# A helical minibinder on a Pandoraea zinc-dependent protease

The starting design was a 76-residue minibinder that laid its first and third helices against a TPR-containing, zinc-dependent protease from Pandoraea. The target sequence may represent just one domain of that protein. All structures and effects on binding described here were computed and remain untested by experiment.

Target sequence: MTSPKKSRPRLDPQQVTLALFLAHTYLEYHLPAKANALLHALQVSGAATGNVYVLRAIALVRMEKPEQALALLDEAALKGELAPGYHLVRAQALAVSGRHGEATEAFRCFMDSPESAYAPETPGQGILRDRRISQD

Starting binder: MSKEEFIEFVKELLEVYETNVEIVDEAINDPEVEKRAEKELKEFKEELMRKAENGEITPVEALKEVLSKIYKLFFN

Folding the sequences together gives this model.
């Protein structure tokens, strides 16, 4: 026999995964308001990790709400919920807000972070660069 | 969260669900399936809004219900 249930309903991992997948899809298809709605709901539900904060900040910047994005990123930092992209999105939000000196410093933080090591290869890397076409 | 903020929260979640219903309806492209989905959408919206207005549901419970409905759209 199971014990009587004492906890409130919570999101199970599959529901969190679905919400994140949909939010990412909405951002790719230029629906940032819907992505923001889901990500906000994840936060309210106690399921906010650093990825939720970063994705929601992206959504807010695309909605032309960079001040809200910055407030959210500050909250993430205070809670220790940092994830890849934090500094880059912060730089973007600062730039859109006209705070260019701060945006430059945030971008420097991104360049100094471990996440920048996963940046795409420079143009020309990974592209076939035979000085002559090898078929010759 | 204020009552007004909570009602807007639920409305936004319902818009997300509606968007997914539209995606599935368009992909299936079957009028009988679409008619049934529209009826289910209307009924779900009315019931969830009623619960929210009456204080019968929390934000977590509302999100769980919406995600459960979306899951069933794609995997049922």

Along binder helix 1, F9 rested on the target's A41 and V44, V16 lay against Y26, K34 and L38, and N20 formed a hydrogen bond to Y26. From helix 3, L63 reached the target's L11, A41 and L42, while L67 covered Q15, L18 and A19. Nearby, the binder's V60, E61 and K64 met a target loop running from P9 to D12. Each variant was made from the baseline, the best design up to that point, and compared with it.

## The two contact helices

Put simply, F9S+E15W+K64F was predicted to make the binder stick far less tightly. No reliable bound arrangement emerged, so the new contacts could not be read. Before the swaps, the binder's F9 had covered target A41 and V44, its E15 had grazed K34, and its K64 had hydrogen-bonded to Q15 and the backbone of R10. Serine offers little nonpolar surface and phenylalanine has no side-chain donor, but the loss could not be assigned to any one swap.

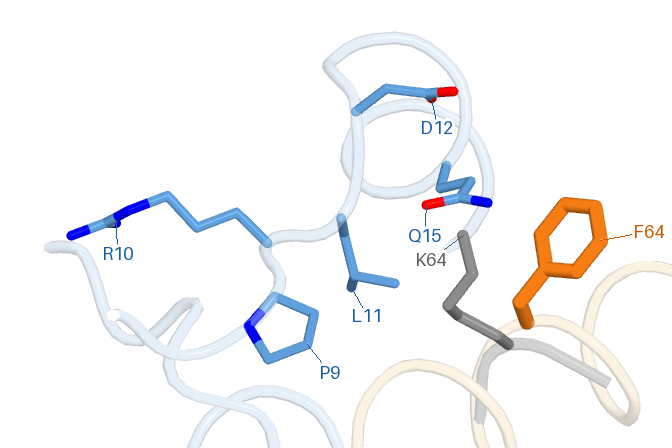
The K64F site beside target P9, R10, L11, D12 and Q15, with the old side chain gray, the new one orange and target residues blue, as in all close-ups. Dashes in these pictures mark polar contacts in a single prediction; some don't hold up in repeat predictions, and the text doesn't count them.

Against the target, the L63I variant performed better than the baseline in the models. Isoleucine kept leucine's contacts with target L11 and A41 but exchanged L42 for V44. Elsewhere, the binder's F9 gained H40 and V60 gained P9, while P59 left V44 and both E61 and K64 eased off P9. Moving the side-chain branch closer to the backbone may have let the helices settle differently on this nonpolar patch. L63I was carried forward.

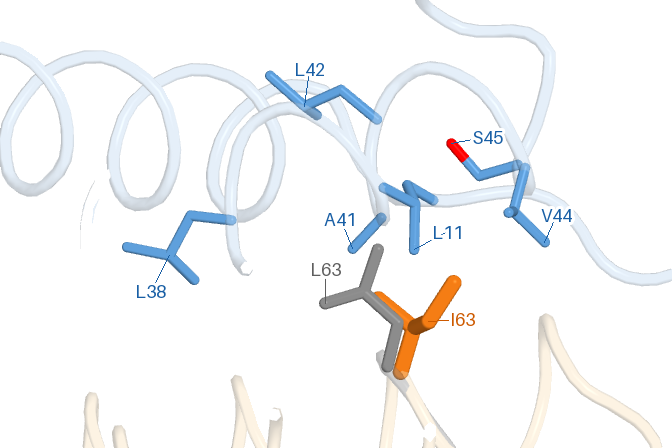
L63I among target L11, L38, A41, L42, V44 and S45.

## The H40 to V44 surface and the target loop

Introduced into the binder, F9E gave a severely compromised predicted affinity. The phenyl ring had spanned target H40, A41 and V44, whereas glutamate engaged only H40, with a hydrogen bond. The binder's L13 came against A41 and its S68 bonded to Q15, but the new contacts did not compensate. A carboxylate was probably a poor replacement for a ring that covered the methyl groups of alanine and valine.

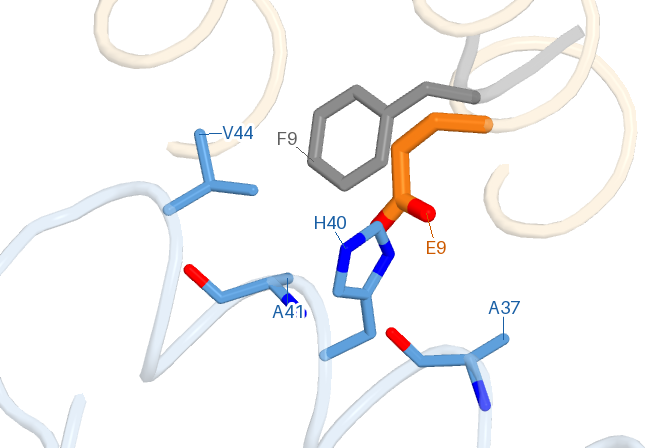
F9E beside target A37, H40, A41 and V44.

The pair E12F+L13Q was expected to loosen binding greatly. At binder position 12, phenylalanine only skimmed target A37, as glutamate had. L13 had been in light contact with A37 and A41, and glutamine there made a hydrogen bond to the A37 backbone, while the binder's T19 gained contact with Y26. These changes did not explain so large a loss. Placing a polar amide in a partly enclosed space may have been costly, although neither swap was examined alone.

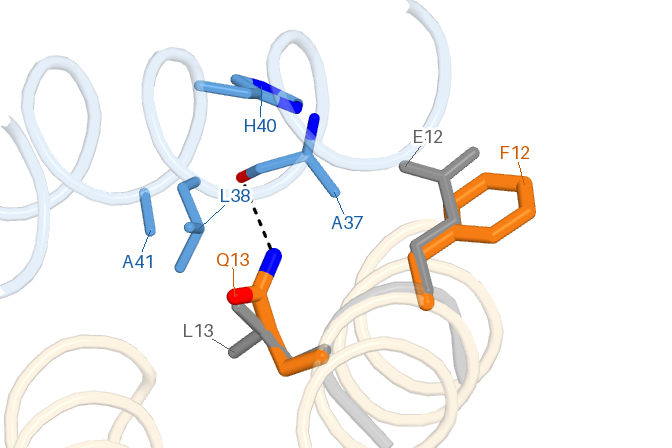
L13Q and E12F near target A37, L38, H40 and A41.

The K64E variant performed far worse than the baseline in the calculations. In that baseline, the lysine formed a salt bridge with target D12 and hydrogen bonds to Q15 and the R10 backbone. Glutamate lost them all and merely brushed L11 and Q15, and the binder's V60 also slipped from S45. The likely cause was charge reversal: a carboxylate would be repelled by D12 and could not donate a hydrogen bond to a backbone carbonyl.

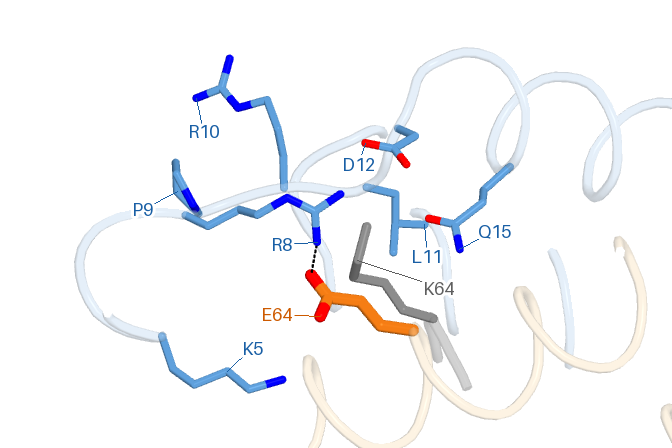
K64E with target K5, R8, P9, R10, L11, D12 and Q15.

With F9Q, the computed affinity was compromised, though less severely than with glutamate. Glutamine stayed within reach of target H40, A41 and V44 but made only glancing contact where the ring had fitted closely. Added contacts from binder L13 to A41 and from K64 to L11 did not make up the difference. The comparison suggested that losing the ring carried one cost and introducing a negative charge added another.

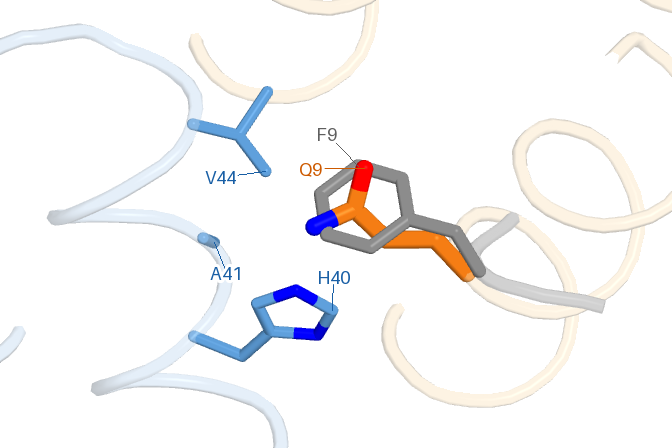
F9Q facing target H40, A41 and V44.

## Around Y26 and the flanks of the site

N20L was predicted to weaken the binder's hold sharply. Asparagine had hydrogen-bonded to target Y26, and leucine replaced that bond with nonpolar contact against the same residue. Leucine often sits well beside an aromatic ring, but here it may have been too bulky for the space, or may have covered the tyrosine hydroxyl without offering it a partner.

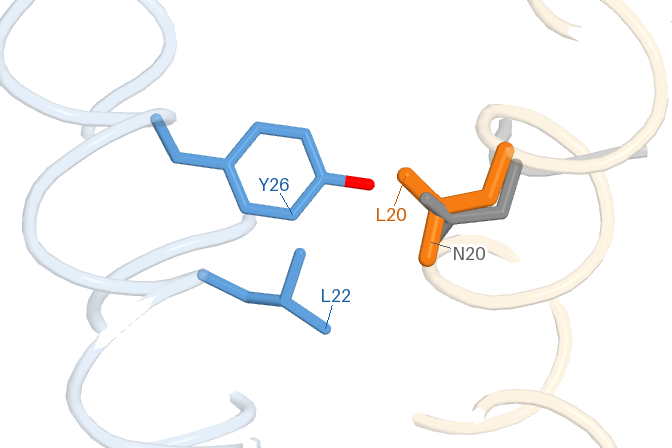
N20L next to target L22 and Y26.

The F9V+E15R+Y71L variant fell far below the baseline in modelled binding. Valine at binder position 9 kept target H40 but lost A41 and V44. Arginine at 15 found no lasting partner where glutamate had grazed K34, and leucine at 71 retained tyrosine's contact with L18 while adding Q14. The binder's L13 gained L38 and A41, and K64 gained L11 but lost a hydrogen bond to Q15. The reduced coverage at position 9 matched the earlier results, though the other swaps could also have contributed.

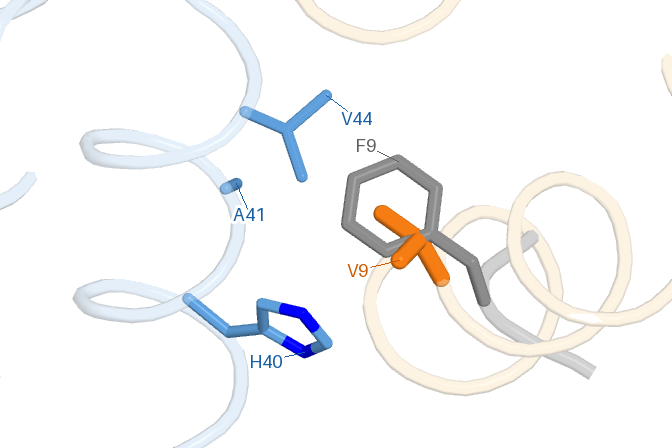
The F9V swap beside target H40, A41 and V44.

E61D left the predicted affinity essentially conserved. The binder's glutamate had only just reached target P9, and the shorter aspartate made no sustained contact. A hydrogen bond from binder K64 to Q15 also disappeared without evident cost. Position 61 appeared peripheral, at least for a swap that kept its charge, and the baseline retained E61.

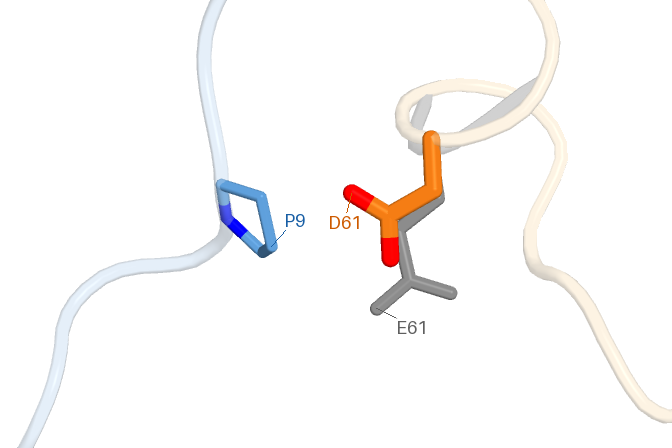
E61D near target P9.

Together, N20A+D25G+I63L made the binder stick more tightly in the predictions. Alanine gave up the asparagine side chain's bond to target Y26, but the binder backbone now hydrogen-bonded to Y26 at both positions 16 and 20. The binder's T19 also came against Y26 and E15 against K34, while F9 lost H40. Position 25 had no regular contact with the target before or after, and the restored L63 traded V44 back for L42.

A small residue at position 20 may have let the tyrosine approach the helix backbone, which would also account for the poor result with leucine. That remained an inference, because the swaps arrived together. All three were carried forward.

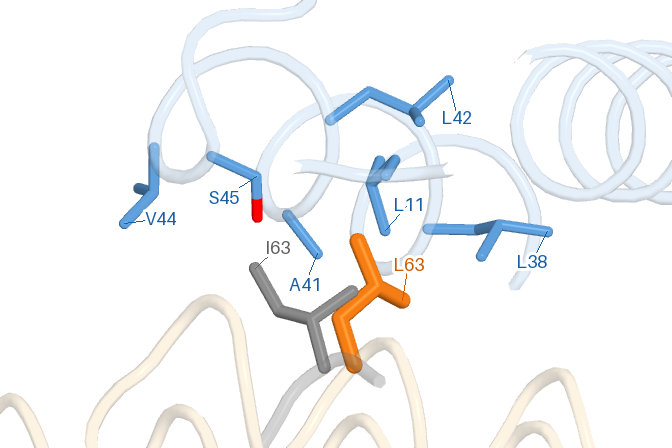
I63L among target L11, L38, A41, L42, V44 and S45.

On its own, F9V performed far worse than this new baseline in the models. Valine held target A41 but lost the V44 contact that phenylalanine had made. Binder L13 gained A41, as it had with other replacements of the ring. Farther along helix 1, A20 lost its backbone bond to Y26, and I23 lost the contacts it had made with Y26 and Y29. Nonpolar character alone was evidently insufficient: the size of the ring seemed to help seat the whole helix.

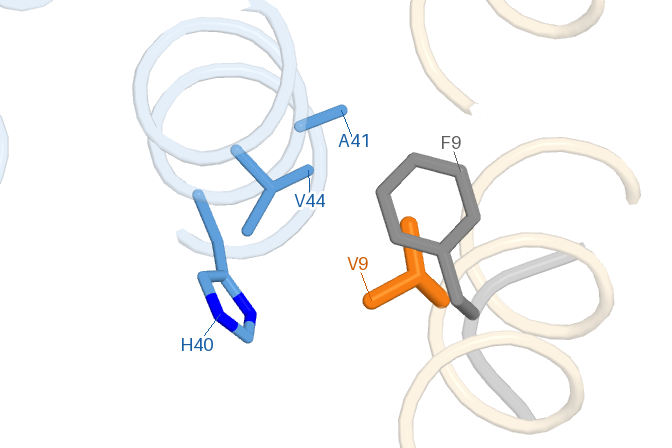
F9V against target H40, A41 and V44.

## The Q15 to Y26 helix and its neighbors

L67I caused a large drop in computed affinity. Leucine had touched target Q15, L18 and A19, whereas isoleucine kept only Q15 and L18. The binder's K64 gained L11 but lost its salt bridge to D12, and E61 left P9. The same exchange had been favorable at position 63, so shape probably mattered more than hydrophobicity. Leucine branches farther from the backbone and apparently reached a recess at A19 that its isomer missed.

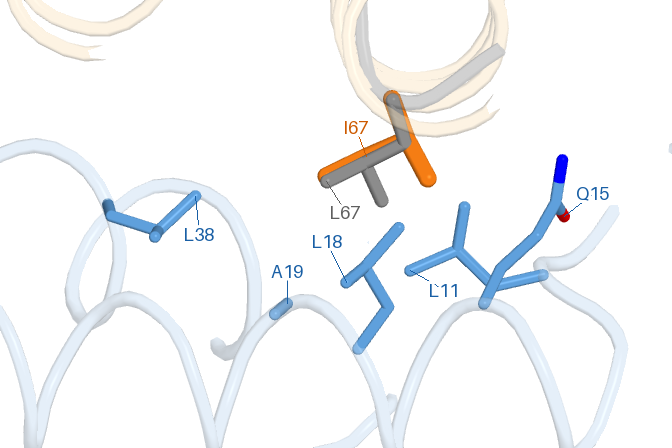
L67I with target L11, Q15, L18, A19 and L38.

With T19A+K64A, the binder was expected to stick about as tightly as before. Alanine at binder position 19 kept threonine's contact with target Y26 and added K34. Alanine at 64 preserved only the backbone hydrogen bond to Q15, giving up the lysine's side-chain bonds, including the salt bridge. Either a gain at 19 offset a loss at 64, or the lysine contributed less than its contacts implied. Removing the charge was thus tolerated in this pairing, unlike its earlier reversal. The baseline was unchanged.

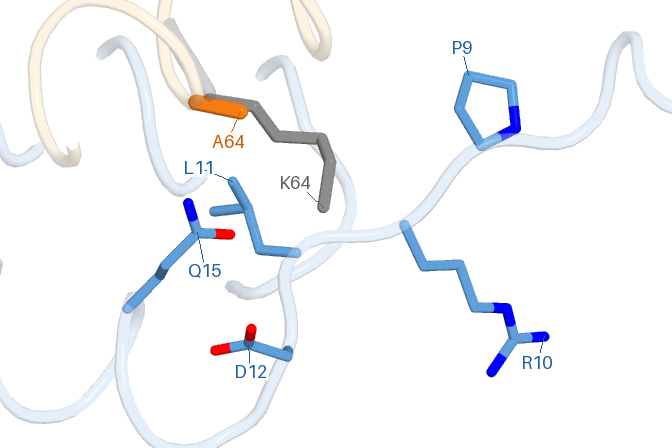
K64A beside target P9, R10, L11, D12 and Q15.

The E12Q+V16A variant fared far worse than the baseline in the calculations, which yielded no dependable placement on the target. The binder's E12 had rested on target A37, while V16 had lain against Y26 and L38 and bonded to Y26 through its backbone. Trimming valine may have left a gap between those large side chains, but its effect could not be separated from that of neutralizing E12.

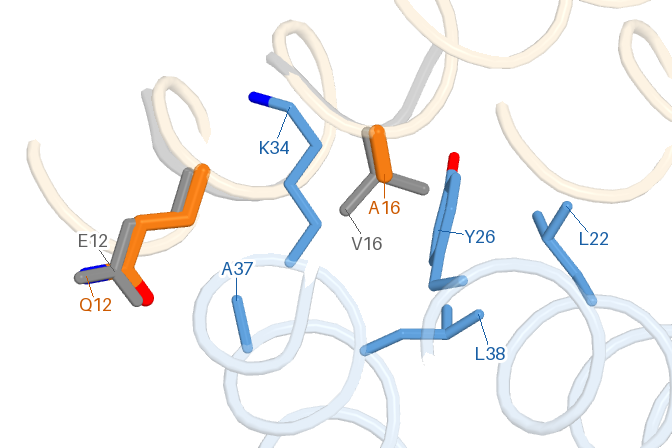
V16A and E12Q with target L22, Y26, K34, A37 and L38.

A20L+S68T also severely compromised the predicted affinity, and the bound position was again too uncertain to interpret. In the baseline, the binder's A20 had offered its backbone to target Y26, and S68 had been in faint contact with Q15. Crowding at Y26 would agree with the earlier N20L result, although the extra methyl group at position 68 could have played a part.

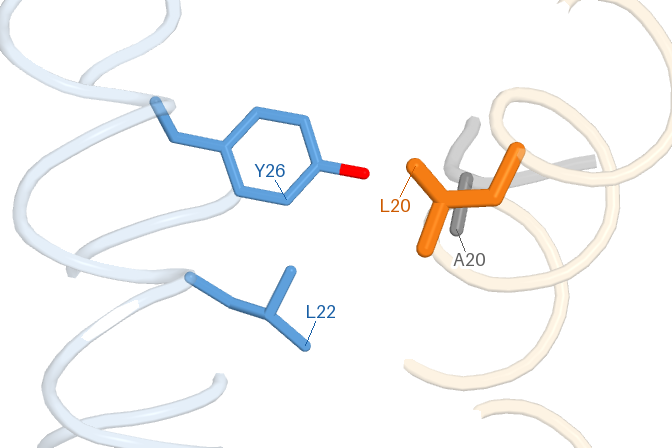
A20L beside target L22 and Y26.

E12R+K64Q was predicted to make the binder stick less tightly. Arginine at binder position 12 made weaker contact with target A37 than glutamate had. Glutamine at 64 kept hydrogen bonds to Q15 and the R10 backbone and touched L11, but lost the D12 salt bridge and its own backbone bond to Q15. The binder's E61 also left P9. Since alanine at 64 had been tolerated alongside T19A, the missing salt bridge was not a certain explanation, and E12R may have shared the cost.

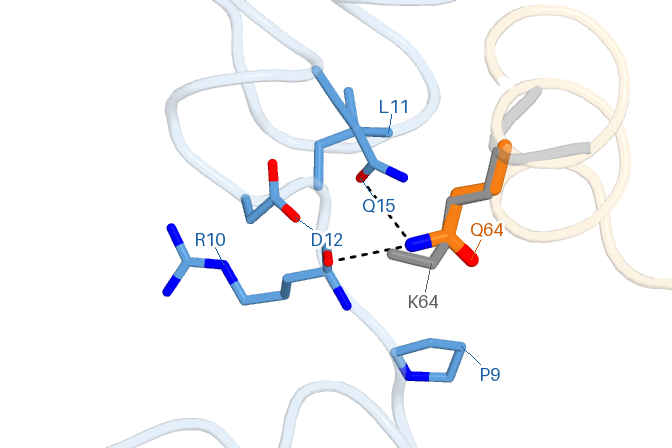
K64Q with target P9, R10, L11, D12 and Q15.

The T19A+V60T variant outperformed the baseline in modelled binding. Alanine at binder position 19 again added target K34 to its contact with Y26. Threonine at 60 touched P9, R10 and S45, just as valine had. Its similar shape and added hydroxyl may have suited this partly polar edge, though no new hydrogen bond appeared. Neither swap was isolated, and both were kept.

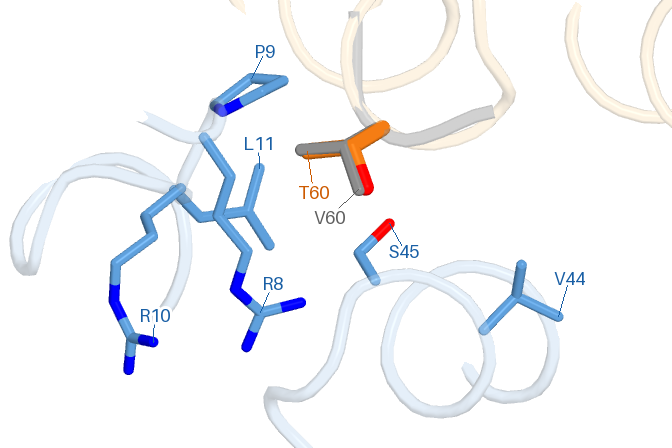
V60T among target R8, P9, R10, L11, V44 and S45.

## The assembled interface

That variant was the best design overall, with a confidently modelled interface and far better predicted binding than the start. It carried T19A+N20A+D25G+V60T, with position 63 back at its original leucine.

Final binder: MSKEEFIEFVKELLEVYEAAVEIVGEAINDPEVEKRAEKELKEFKEELMRKAENGEITPTEALKEVLSKIYKLFFN

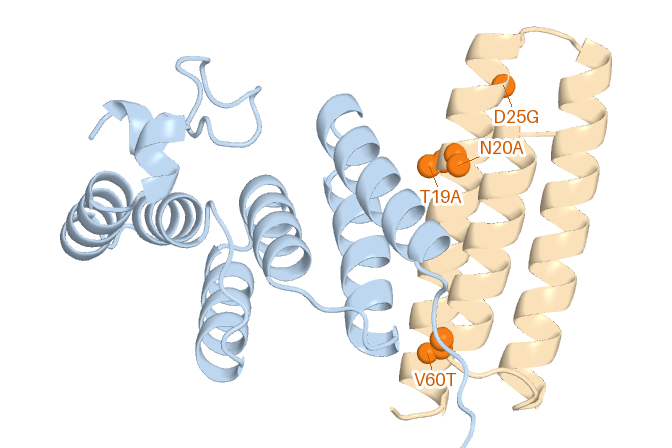
The final complex, with the target pale blue, the binder pale orange and side chains that differ from the start shown as orange spheres.

The predictions favored a binder with well-fitted nonpolar side chains at the center of the site. Position 9 called for phenylalanine over target A41 and V44, and position 67 for leucine reaching Q15, L18 and A19. Position 63 accepted leucine or isoleucine against L11 and A41. Beside target Y26, the favored arrangement was valine at 16 with alanines at 19 and 20, leaving the binder backbone accessible to the tyrosine, although this evidence came from combined swaps. At the target loop, lysine at 64 complemented D12 without proving indispensable, threonine fitted at 60, and either acidic residue served at 61.

The choices to avoid, on the same predictions, were a smaller or polar side chain at 9, leucine at 20, isoleucine at 67 and a negative charge at 64. Changes at 12, 13 and 16 also warranted caution, since every combination that included one lowered the computed affinity.